The target was a Speriolin C-terminal domain-containing protein from the coelacanth Latimeria chalumnae, possibly just one domain of it. Its binding site was a helical surface that mixed hydrophobic, polar and positively charged side chains.

Target sequence: MLSTCSSGKDPRQQSEERIVGEIAFQLDRRILSWVFFDLIRLYGFTVSNIPQKIVQTSTNPLSGKVDESRRADMTRRYLHIMERLTRLGYHPKIHPTFSEYIVNTYGILRQRPELGSKDLLNYNDPYYLRRMIIAIVPTNYLKDCLLLLNCLQHLAKDDGKPLLIW

The starting design, an 88-residue minibinder: NKLIELLTSLYEMVEENDDKEVIENIIETVILIMEKNSDKVDSKEFRKLFSKLEKLKKDPDKIDNEEFKKKLIKILKKIIKFFERKEK

All structures and outcomes described here were computed, and none came from a binding experiment.

At the start, the binder's first helix lay against target T139, L142 and K143. Its second helix ran from target L88 and H154, past N150 and R130, to Y127, R131 and I134. Each new design was made from the best one so far, called the reference, and compared with it.

The first design changed E to R at position 28, in the second helix, and ranked far worse. Binder E28 had rested against target Y127 and formed a salt bridge with R130. With arginine there, the binder could not be placed reliably. Repulsion between the new positive charge and R130 was a likely cause, and the change was dropped.

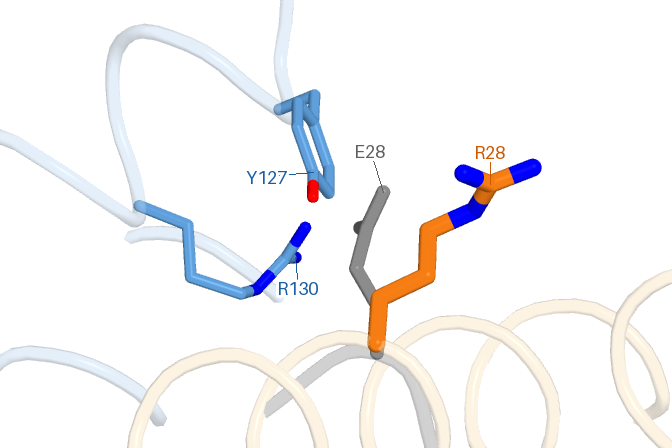
E to R at position 28, with the old side chain in gray, the new one in orange, and target Y127 and R130 in blue. The close-ups each come from a single predicted structure, whose polar contacts are dashed; the text goes by what most predictions agree on, which may be fewer bonds.

The next design combined E to Q at position 21, T to H at position 29 and I to T at position 33. Computed binding went down sharply. Binder E21 had made a hydrogen bond to target H154 and a salt bridge with K157, while binder T29 and I33 had only grazed the surface around target I134. No dependable complex emerged, so the effects of lost charge, added bulk and reduced hydrophobicity could not be separated.

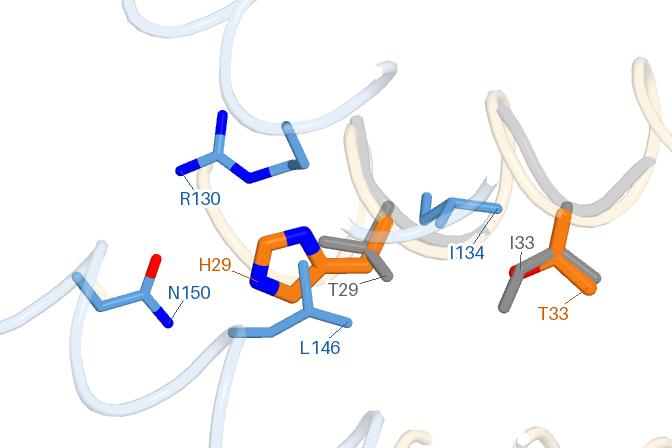
T to H at position 29 and I to T at position 33, laid onto the reference pose beside target R130, I134, L146 and N150.

Changing S to Q at position 9, E to M at position 28 and T to L at position 29 put the design far behind in the prediction. Binder S9 had touched target K143, and methionine could not reproduce the salt bridge from position 28 to target R130. Two nonpolar side chains beside that arginine may have suited it poorly, but the modelled placement was too uncertain to tell.

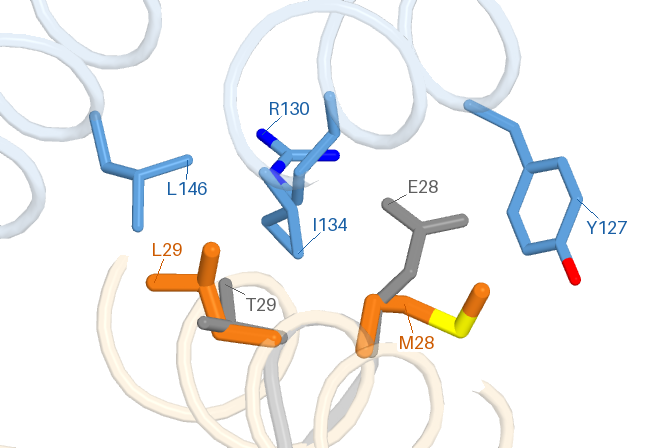
E to M at position 28 and T to L at position 29, laid onto the reference pose beside target Y127, R130, I134 and L146.

A design with N to Q at position 25, E to F at position 35 and K to M at position 57 ranked much worse. Binder N25 had sat against target R130 and N150, hydrogen bonding to the latter, whereas binder E35 and K57 had merely brushed target Y127. This made position 25 the natural suspect, though the design gave no trustworthy pose and isolated none of its changes.

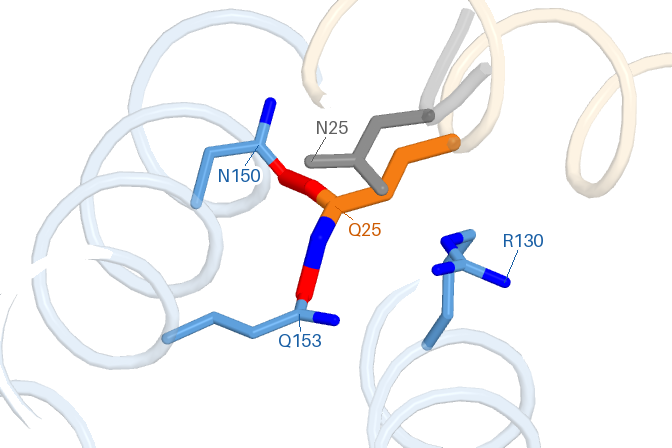
N to Q at position 25, with target R130, N150 and Q153.

On its own, N to R at position 25 was predicted to weaken binding greatly. A short, neutral hydrogen-bonding group gave way to a long, positive one beside target R130, and the binder lost its well-defined position. Charge repulsion, crowding or both could have been responsible. The starting design remained the reference.

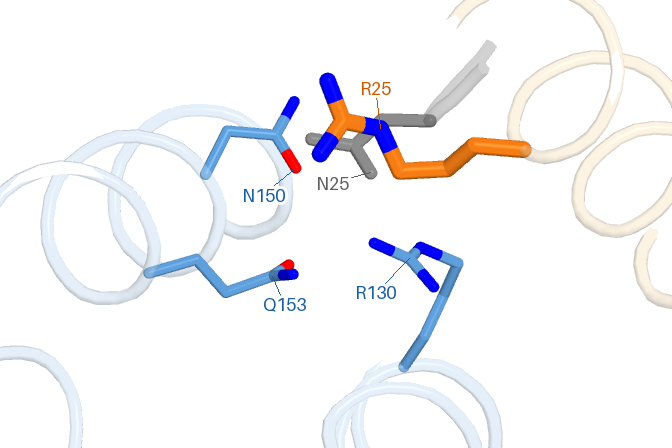
N to R at position 25, with target R130, N150 and Q153.

In the first helix, L to E at position 3 left computed binding about the same. Binder L3 had scarcely reached target T139, and the glutamate found no steady partner. Contacts nearby were traded, with binder M13 meeting target K143 as binder L6 and S9 left it. Position 3 seemed peripheral, and the change was not kept.

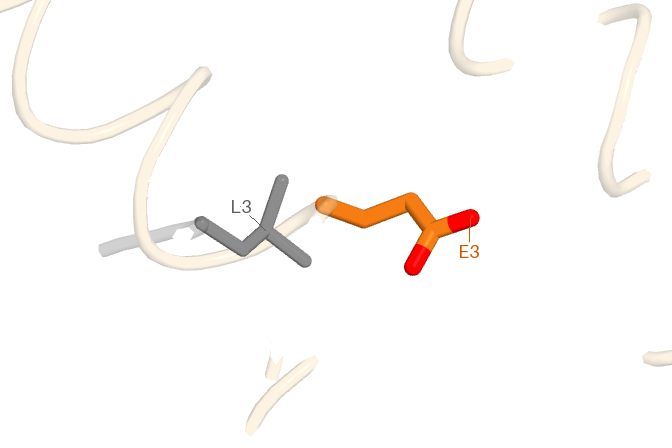
L to E at position 3, with no target residue close enough to be drawn.

For L to V at position 6, the predicted effect was roughly neutral. Leucine had touched target L142 and K143, and the shorter valine reached only L142. The binder shifted, losing some packing but gaining contacts that included a salt bridge from its E12 to target K143. These gains and losses may have cancelled, and the reference stood.

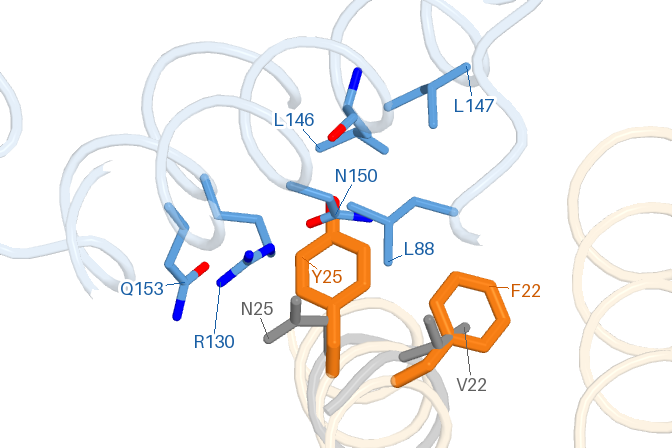
N to Y at position 25 and V to F at position 22, laid onto the reference pose beside target L88, R130, L146, L147, N150 and Q153.

Just before that valine design, another had combined V to F at position 22, N to Y at position 25 and L to I at position 32, and ranked far worse. Binder V22 had lain against target L88, binder N25 against R130 and N150, and binder L32 among Y127, R130, R131 and I134. The aromatic rings and altered branching may have spoiled this fit, but there was no reliable complex to examine.

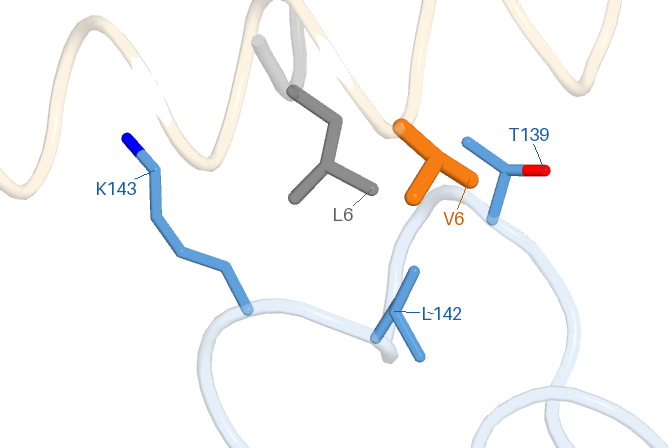
L to V at position 6, with target T139, L142 and K143.

The change of V to A at position 22 came out about level with the reference and was not kept. Alanine still touched target L88, so a small side chain seemed sufficient. The salt bridge between binder E28 and target R130 disappeared, suggesting that losing this pair was much more tolerable than reversing the charge at position 28.

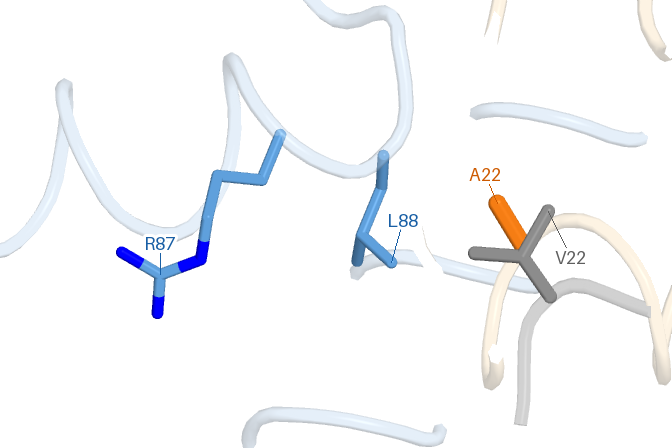
V to A at position 22, with target R87 and L88.

With L to F at position 10, computed binding went up sharply. Leucine had made no steady target contact, and phenylalanine only brushed target L146, so the contacts did not explain the size of the gain. The larger ring may have filled space at the interface or steadied the binder's helices. This design became the reference.

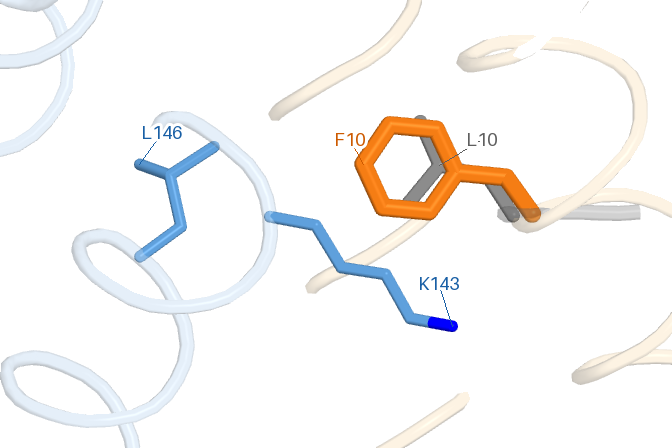
L to F at position 10, with target K143 and L146.

On that background, N to F at position 25 had a strongly negative predicted effect and was dropped. In the reference, binder N25 had hydrogen bonded to both target R130 and N150. A phenyl ring could make neither bond, which may explain why no convincing pose was found.

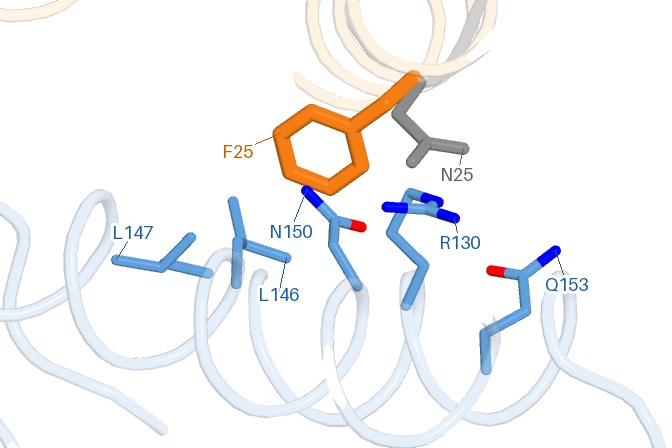
N to F at position 25, laid onto the reference pose beside target R130, L146, L147, N150 and Q153.

Changing T to D at position 29 was predicted to strengthen binding. Threonine had only skimmed target R130, I134 and L146, whereas aspartate formed a salt bridge with R130 and packed against L146. Meanwhile binder E28 gave up its own bridge to R130, and binder N25 lost its packing there and its hydrogen bond to target N150. Position 29 appeared to be the better place to offer the arginine a negative charge. The new reference carried F10 and D29.

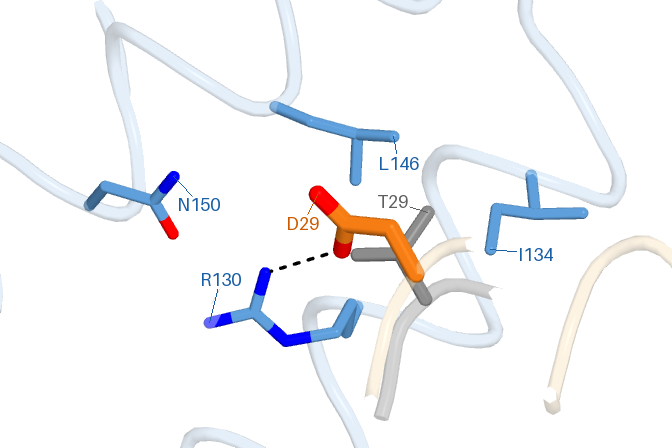
T to D at position 29, with target R130, I134, L146 and N150.

Next, D to G at position 29, L to V at position 32 and I to L at position 33 together came out far behind in the prediction. Glycine removed the carboxylate that had paired with target R130, and it also tends to destabilize helices. The other changes reshaped side chains that had rested on target I134. Any of these could have cost the binder its defined pose, and none was kept.

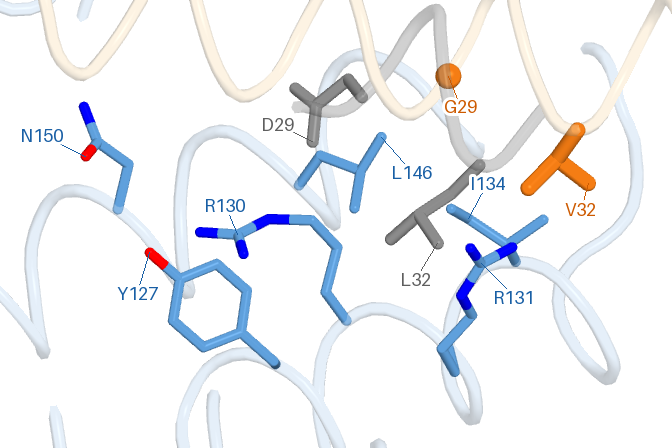
L to V at position 32 and D to G at position 29, with target Y127, R130, R131, I134, L146 and N150.

A design with M to S at position 13, N to F at position 25 and D to K at position 39 ranked better. Where binder M13 had simply leaned on target K143, serine made a hydrogen bond, and binder S9 gained hydrogen bonds to the same lysine. Binder F25 lay against target N150, as the asparagine had, and also reached Q153. Position 39 had no steady target contact before or after.

Phenylalanine at position 25 had ranked far worse earlier. One possible reading was that, once binder D29 engaged target R130, the asparagine's polar role became dispensable. The accompanying changes could also have compensated, so none earned individual credit. All three passed into the reference.

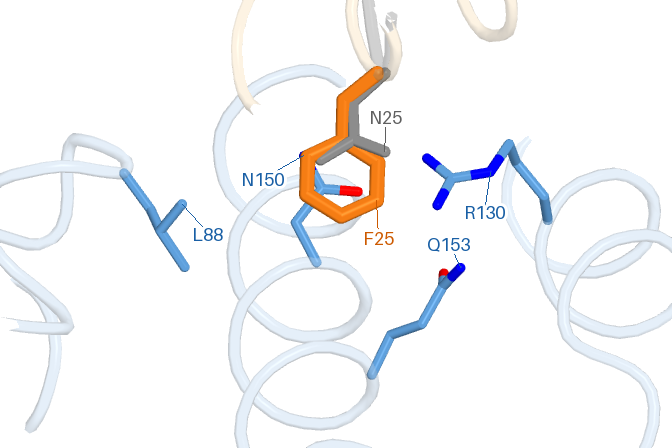
N to F at position 25, with target L88, R130, N150 and Q153.

The change of K to R at position 77 made little difference to computed binding and was not kept. It preserved the charge at a position in the fourth helix where neither side chain held a contact with the target.

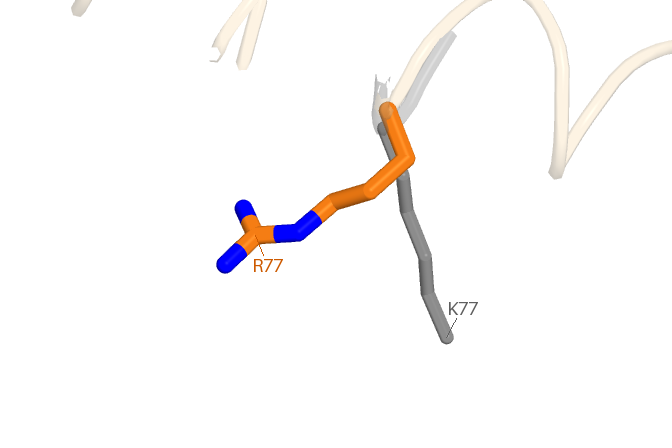
K to R at position 77, with no target residue close enough to be drawn.

The best design overall therefore carried L to F at position 10, M to S at position 13, N to F at position 25, T to D at position 29 and D to K at position 39. It ranked far better than the start, and its interface was predicted with confidence.

Final sequence: NKLIELLTSFYESVEENDDKEVIEFIIEDVILIMEKNSKKVDSKEFRKLFSKLEKLKKDPDKIDNEEFKKKLIKILKKIIKFFERKEK

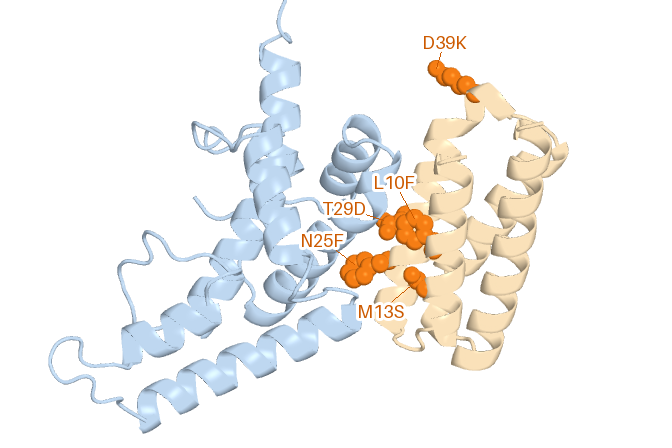
The whole final complex, with the target in pale blue, the binder in pale orange and the side chains that differ from the start as orange spheres.

Against this target, the predictions favored two binder helices that combined hydrophobic packing with acidic or polar partners for the site's positive charges. On the first helix, that meant an aromatic residue at position 10, near target K143 and L146, with small hydrogen-bonding side chains at positions 9 and 13 facing K143 in the best design. On the second, it meant aspartate at position 29 for target R130, alongside aliphatic L32 and I33 around target I134. Binder D19 and E35 paired with target R87 and R131, respectively, and binder E21 hydrogen bonded to target H154.

Binder positions 3, 6, 22 and 77 tolerated the single changes tried. Position 25 depended on context, favoring asparagine in the earlier designs and accepting phenylalanine only in the company of D29, S13 and K39. The predictions argued against arginine at position 25 or 28, next to target R130, and against combined changes that removed the acid at position 29 or reshaped the packing at positions 32 and 33.